The target is an ankyrin repeat domain-containing protein from Micrococcales.

Target sequence: MFSLMGTARRSTFEEFLEVYQPGSVESWSSDKGETLLHFALQNGQPESRVAIAMHLLDDGAYPTALILPERYTTLHLLFGHNSHDFEAEVPLLETLISGGADVNMVAGRGWGTPLQTLASRLKFSDEELEPFYNVLFAQPDLDLLREGKAGRTTLESAKLLAPGRDKLVERMEEYLHAHGQSAADS

Starting minibinder: SDDEEEKKSDLINKFLDQIIEFVDNGGDIKYAIEALSFLIELAKRFDDNKLAKNMAELLVSKVKEFQ

Here is the predicted structure of the unmutated complex.
């Protein structure tokens, strides 16, 4: 299994298929709860990441699996990259969320909520992040007032990253207004 | 490799988070400006010019707030 996990994380989809046996996805996890899907989501090549992760999800991988004790979700792993093809990755993001991945999970080691993780990737502009914003802000249960990274809410974290996150702040404020979630109303 | 580029970027982002937290907790902005300037140069040395540019924009914004 070393070559399988390493291939999921570091190789192309074609190379992964050379070592992957269909039906084996659900039988493995580490002591921390790391699954083959988690290794695929950590693949640094966006095309390979999407192809391998989607293949594993089709084979029954659990989008809800956590890496413990930090509680890293599949969303944290996807959002934690500095190499993305956001448009191409949207189907993967949608599949993880529809499969039950928690958009509000607070992870340790300063990762915060998935959106706090995403917002901190300053390599990408708001315009580049827009495809992921569209998916996240379509969710009815996004909790922008939950405290996470450094004891701050997702909204507070985005405001600290001005001006590069001004559009994100605007999207958050519109979402809160539309859903009756305001710090002034709590 | 892609893994090494991810590790370099993760290091820079982790340190950037610490600088932002330092200022937000009342730390002297002068030291934060110096630390952020160092990270910008480090990002350039790692050939991550897009990250360096975006951190420079953050630096300008924080300098304006200092005034």
């Amino acid at each position: 299994m070393f070559s399988l996990m390493g291939t999921a994380r570091r190789s192309t989809f074609e190379e992964f298929l050379e070592v992957y046996q269909p039906g084996s996805v659900e039988s493995w996890s580490s002591d921390k709860g790391e699954t083959l899907l988690h290794f695929a989501l950590q693949n640094g090549q966006p095309e390979s990441r999407v192809a391998i992760a989607m293949h594993l999800l089709d084979d029954g991988a659990y989008p809800t699996a956590l890496i413990l004790p930090e509680r890293y979700t599949t969303l944290h792993l996807l959002f934690g990259h500095n190499s993305h093809d956001f448009e191409a990755e949207v189907p993967l993001l949608e599949t993880l969320i529809s499969g039950g991945a928690d958009v509000n999970m607070v992870a340790g080691r300063g990762w915060g909520t998935p959106l706090q993780t995403l917002a901190s990737r300053l390599k990408f502009s708001d315009e580049e992040l827009e495809p992921f914003y569209n998916v996240l802000f379509a969710q009815p249960d996004l909790d922008l007032l939950r405290e996470g990274k450094a004891g701050r809410t997702t909204l507070e974290s985005a405001k600290l990253l001005a001006p590069g996150r001004d559009k994100l702040v605007e999207r958050m404020e519109e979402y809160l207004h539309a859903h009756g979630q305001s710090a002034a109303d709590s | 490799s892609d893994d090494e580029e991810e590790k370099k970027s993760d290091l820079i982002n982790k340190f950037l988070d610490q600088i932002i937290e330092f200022v937000d907790n009342g730390g002297d902005i002068k030291y934060a400006i110096e630390a952020l300037s160092f990270l910008i140069e480090l990002a350039k040395r790692f050939d991550d010019n897009k990250l360096a540019k975006n951190m420079a924009e953050l630096l300008v914004s924080k300098v304006k707030e200092f005034q």

All structures and binding outcomes described here were predicted by computation, and none was measured.

The first mutant carried S9G, in the binder's first helix. Against the starting design, its predicted binding outcome was a wash. The start had no reliably placed complex, so serine had no known contacts to lose, and the glycine only grazed target N82. The start remained the incumbent, the design to beat.

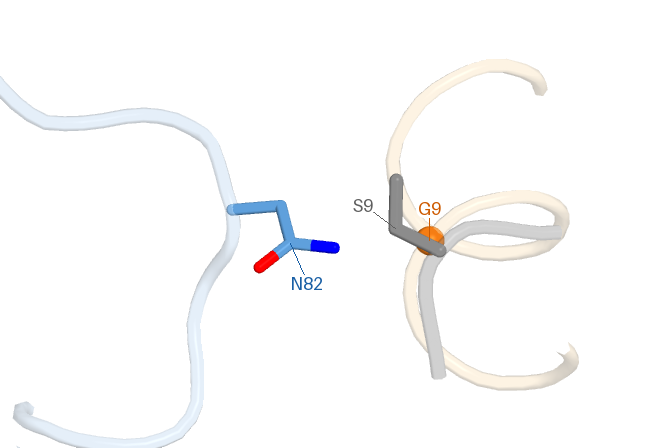
S9G is shown near target N82, with the old side chain in gray, the new one in orange and target residues in blue. Dashes in these pictures mark polar contacts in a single prediction; the text counts only contacts that most of the models share.

The next mutant combined L16F in helix 1 with K50M and S61T in helix 3, and was predicted to bind worse. The mutations added an aromatic ring, removed a positive charge and introduced a branched side chain. Neither design docked convincingly, so contacts could not explain the loss.

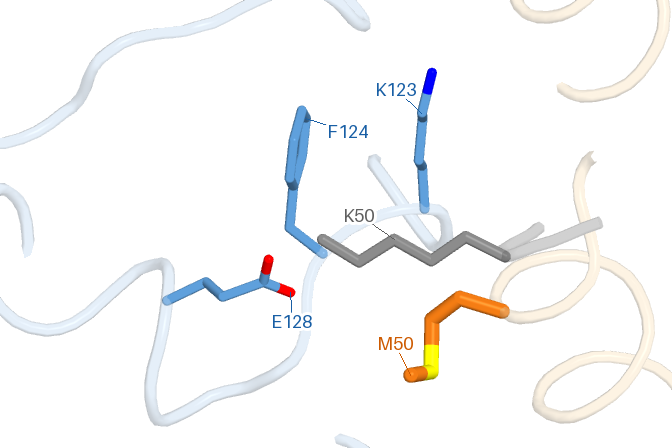
K50M is shown with target K123, F124 and E128.

E21F and D24E in helix 1, together with D48S in a loop, had essentially no effect on predicted binding. Removing negative charge and adding a ring left the binder's placement uncertain, and the incumbent stayed.

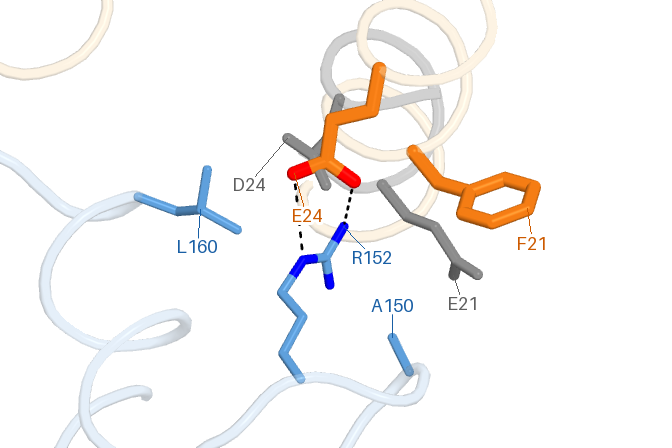
D24E and E21F are shown with target A150, R152 and L160.

For K50R, L51A and S61N, all in helix 3, the computed outcome was a loss. The mutant kept the charge at position 50 but gave up hydrophobic bulk beside it. With no dependable model of the complex, no single mutation could be blamed.

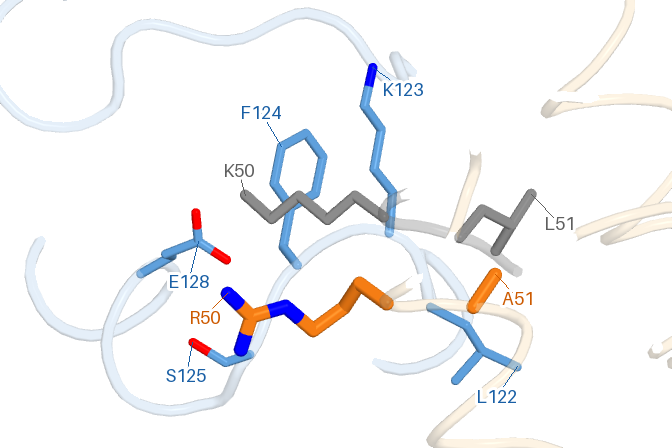
K50R and L51A are shown with target L122, K123, F124, S125 and E128.

The E21N mutant was predicted to bind about as well as the incumbent. Exchanging this helix 1 acid for a shorter, neutral amide still gave no clear binding mode, and the mutation was not kept.

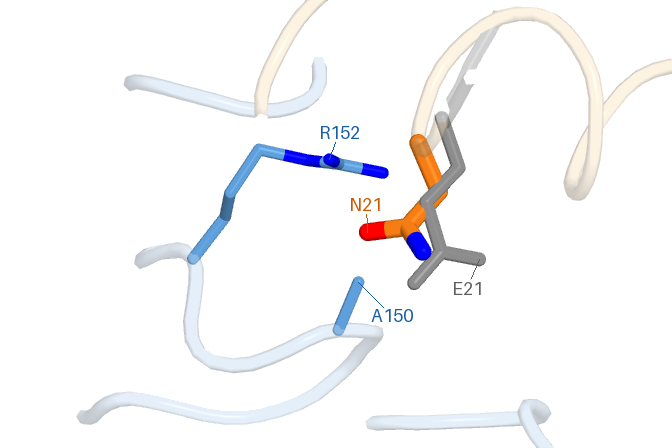
E21N is shown with target A150 and R152.

E6D in helix 1, with N54D and S61D in helix 3, was unfavorable in the prediction. This mutant shortened one acid and made helix 3 more negative. Its position on the target was unresolved, as was the cause of the loss.

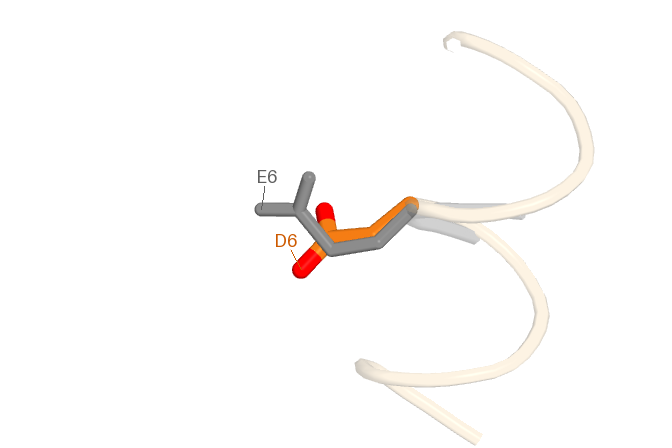
E6D is shown with the old binder laid onto the new pose, and no target residue is near enough to be drawn.

With L16D in helix 1, D48E in the loop and K62Y in helix 3, the predicted result was a loss against the start. Aspartate generally suits a helix poorly compared with leucine, which may have contributed, but there were no trustworthy contacts to consult.

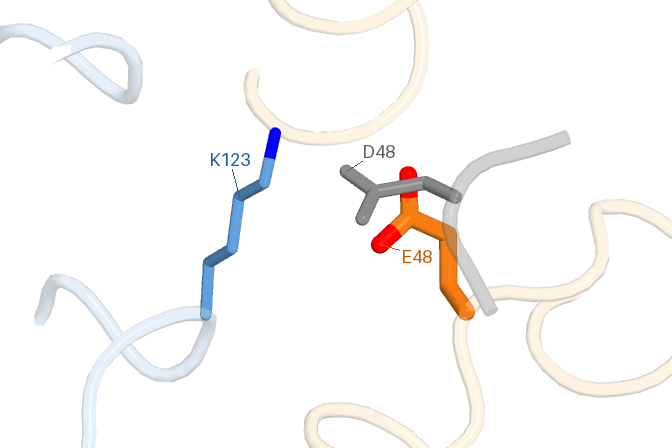
D48E is shown with target K123.

The mutant carrying E6D and D10R in helix 1 and L58F in helix 3 was predicted to bind far better. It became the incumbent, and all its mutations were carried forward. The binder now had a defined place on the target. Its D6 lay against target G44, H81 and S83, hydrogen bonding to H81 and to the backbone of N82 and S83. A short carboxylate is well suited to accepting hydrogen bonds from a loop's backbone.

Binder R10 rested on target G80 and H81, despite the like charge of target R9 nearby. Binder F58 covered target L122 and L161, a hydrophobic surface appropriate for an aromatic ring. The credit could not be divided from this result, and E6D had already appeared in a losing combination.

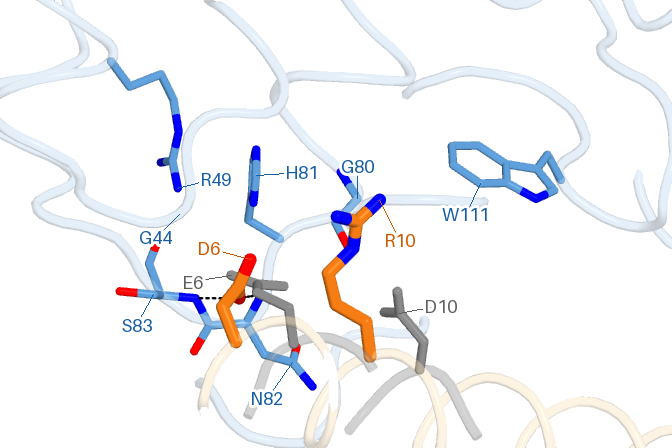
E6D and D10R are shown with target residues including G44, G80, H81, N82 and S83.

D6Y, S9Q and N13M, all in helix 1, were strongly unfavorable for predicted binding. In the incumbent, D6 had gripped the target's H81–S83 loop, and S9 had hydrogen bonded to target N82. Binder N13 had bonded to the backbone of target S120 while lying against R121. The mutant could no longer be placed with confidence. Larger side chains probably disrupted this close polar fit, although their separate effects were unknown.

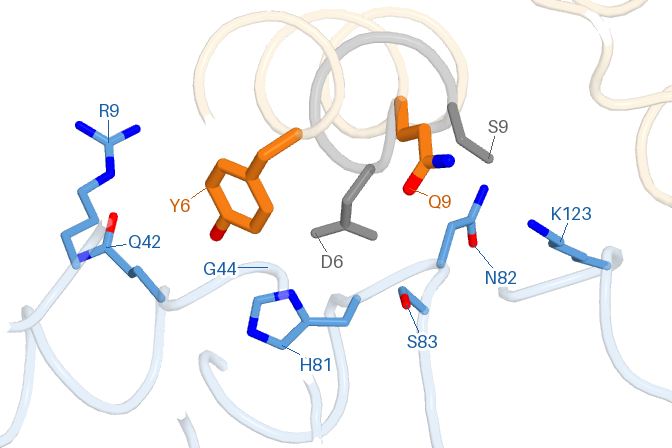
D6Y and S9Q are shown with target residues including G44, H81, N82 and S83.

D6E alone restored the starting residue, and the computed outcome was a loss. Glutamate still hydrogen bonded to target H81 and the backbone of N82 and S83, but it packed against H81 and N82 and no longer against G44 or S83. Binder D3 also lost its bond to the target G44 backbone, and binder R10 came away from G80 and H81. Since the charge was unchanged, the extra methylene probably altered how helix 1 sat. Aspartate was retained.

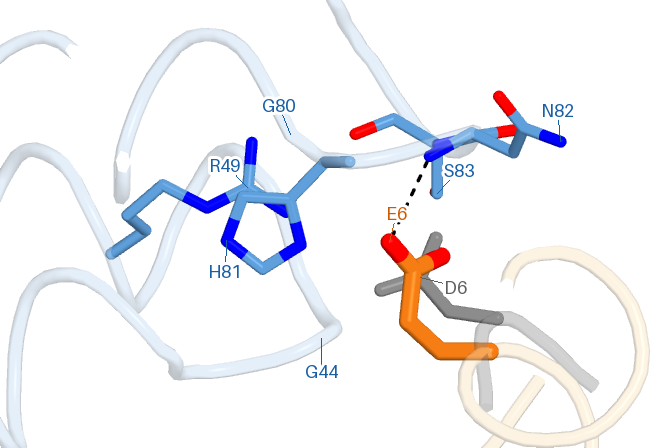
D6E is shown with target residues including G44, G80, H81, N82 and S83.

The mutant with R10H in helix 1 and K50D and L51D in helix 3 was predicted to bind far worse. Binder R10 had rested on target G80 and H81. Binder K50 and L51 had both packed against target K123, and K50 had formed a salt bridge with target E128. No reliable docking survived. An aspartate facing E128 could have turned attraction into repulsion, but the shorter side chains at positions 10 and 51 were also plausible causes.

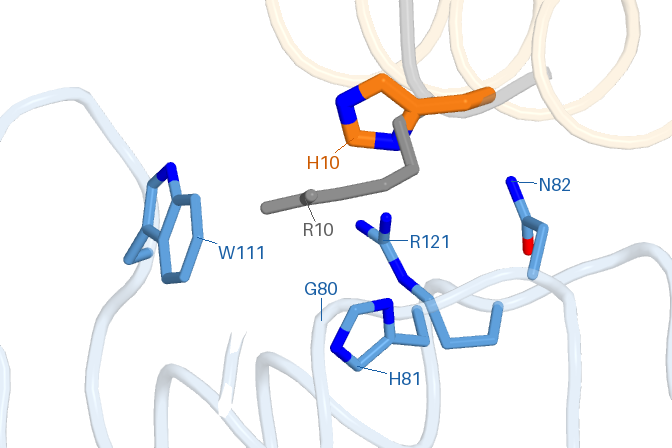
R10H is shown with target G80, H81, N82, W111 and R121.

E21N, tried on the current incumbent, was strongly unfavorable in the prediction. Glutamate had lain against target A150, whereas asparagine hydrogen bonded to target R152. Farther along the helix, binder N13 gained a bond to target N82, but D3 lost its bond to the target G44 backbone and D6 lost its packing on H81 and S83. The new hydrogen bonds apparently did not make up for a looser seat at the helix's start. The same mutation had made no difference earlier, perhaps because there had been no settled interface to disturb.

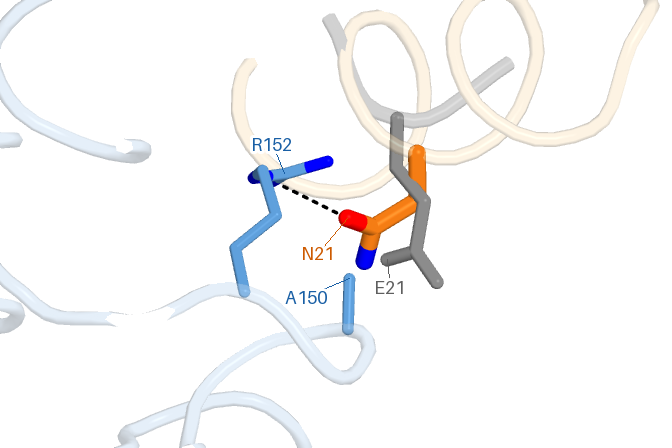
E21N is shown with target A150 and R152.

For N54K in helix 3, the predicted outcome was a gain, and this mutant became the incumbent. Asparagine had hydrogen bonded to the backbone of target L122 and K123. Lysine packed against those residues instead, presumably using the hydrocarbon part of its long side chain.

Elsewhere, binder N13 gained a hydrogen bond to target N82, and binder K7 was no longer close to the like charge of target R10. Binder D17 and D48 lost their packing on target K149 and K123, respectively. The gain may therefore have come from a wider adjustment as well as from the lysine's own contacts.

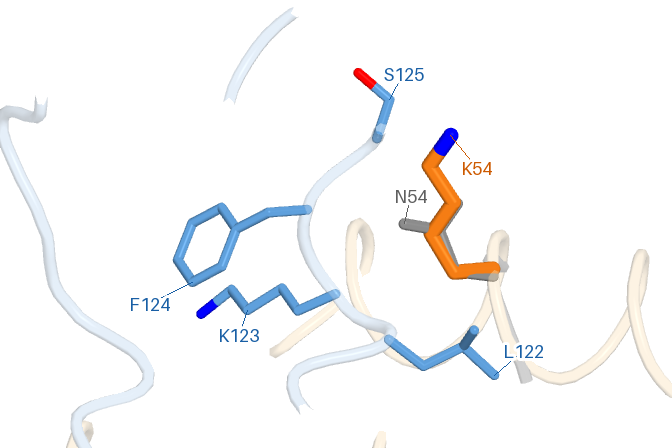
N54K is shown with target L122, K123, F124 and S125.

The mutant combining R10G and E21H in helix 1 with K62L in helix 3 was expected to bind far worse. In the incumbent, binder R10 had lain along target G80, H81 and N82. Binder E21 had formed a salt bridge with target R152, and binder K62 had hydrogen bonded to the target A162 backbone. The replacements were ill equipped to keep these interactions, and the binder's placement became uncertain. Glycine may also have weakened the helix, but no single cause was isolated.

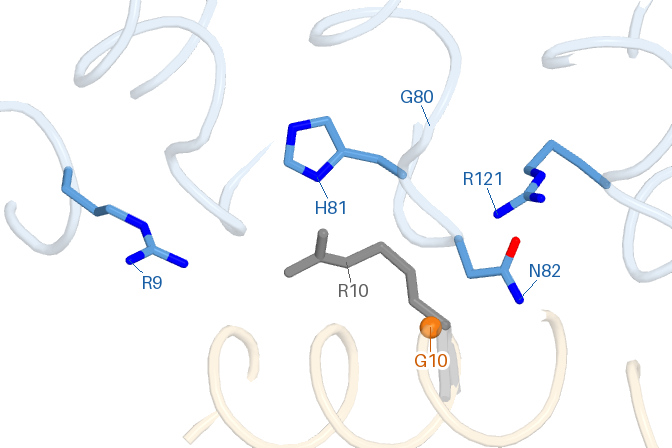
R10G is shown with target R9, G80, H81, N82 and R121, with the mutant laid onto the earlier design's pose.

N13T, in helix 1, was strongly unfavorable for modelled binding. Asparagine had linked target N82 and the S120 backbone through hydrogen bonds while packing on R121. Threonine kept only the bond to N82. Binder S9 lost a hydrogen bond to target N82, and binder D3 exchanged its bond to the target G44 backbone for a salt bridge with target R10. The short, branched side chain probably could not span the gap as the amide had, and asparagine stayed.

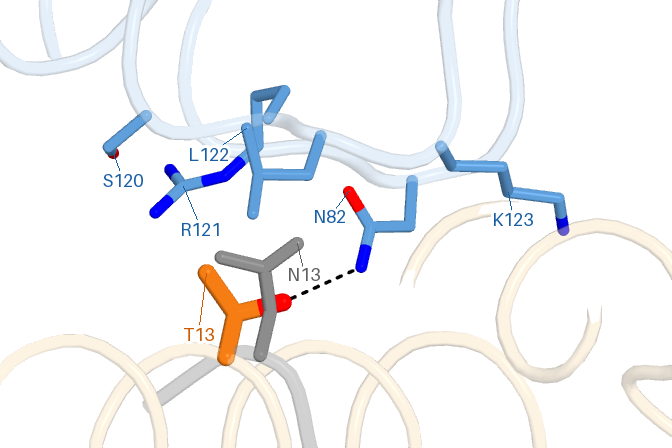
N13T is shown with target N82, S120, R121, L122 and K123.

The best design overall was the N54K mutant, which also carried E6D, D10R and L58F. It had a confidently modelled interface and was predicted to bind far better than the start.

Final sequence: SDDEEDKKSRLINKFLDQIIEFVDNGGDIKYAIEALSFLIELAKRFDDNKLAKKMAEFLVSKVKEFQ

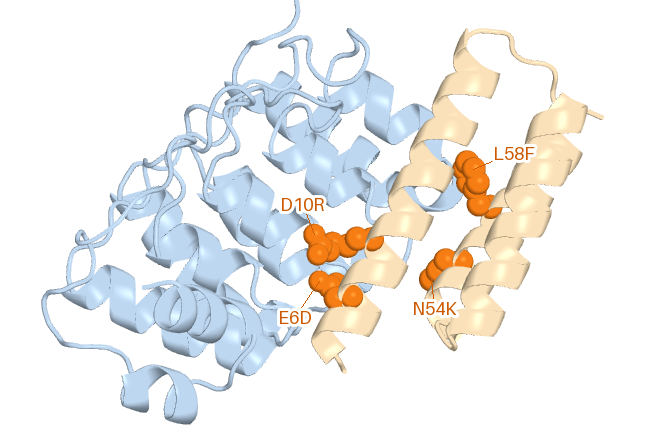
The final complex is shown with the target in pale blue, the binder in pale orange and side chains that differ from the start as orange spheres.

The predictions favored a binder that met this target with helices 1 and 3. On helix 1, single mutations supported aspartate at position 6 against the target's H81–S83 loop, asparagine at 13 between target N82 and S120, and glutamate at 21 near target R152. Binder S9 and R10 also met that loop, while the acids D17 and D24 paired with the target's basic R121, K149 and R152.

On helix 3, the predictions favored lysine over asparagine at 54, lying along target L122 and K123. Less directly tested were an aromatic at 58 over target L122 and L161, a positive charge at 50 facing target E128, and a hydrophobic side chain at 51 against target K123.

The changes to avoid, according to the predictions, were lengthening D6, shortening N13 and replacing E21 with a neutral amide. Bulky residues at 6 and 9, smaller ones at 10, and acids at 50 and 51 also fared badly in the established interface, though only in combinations.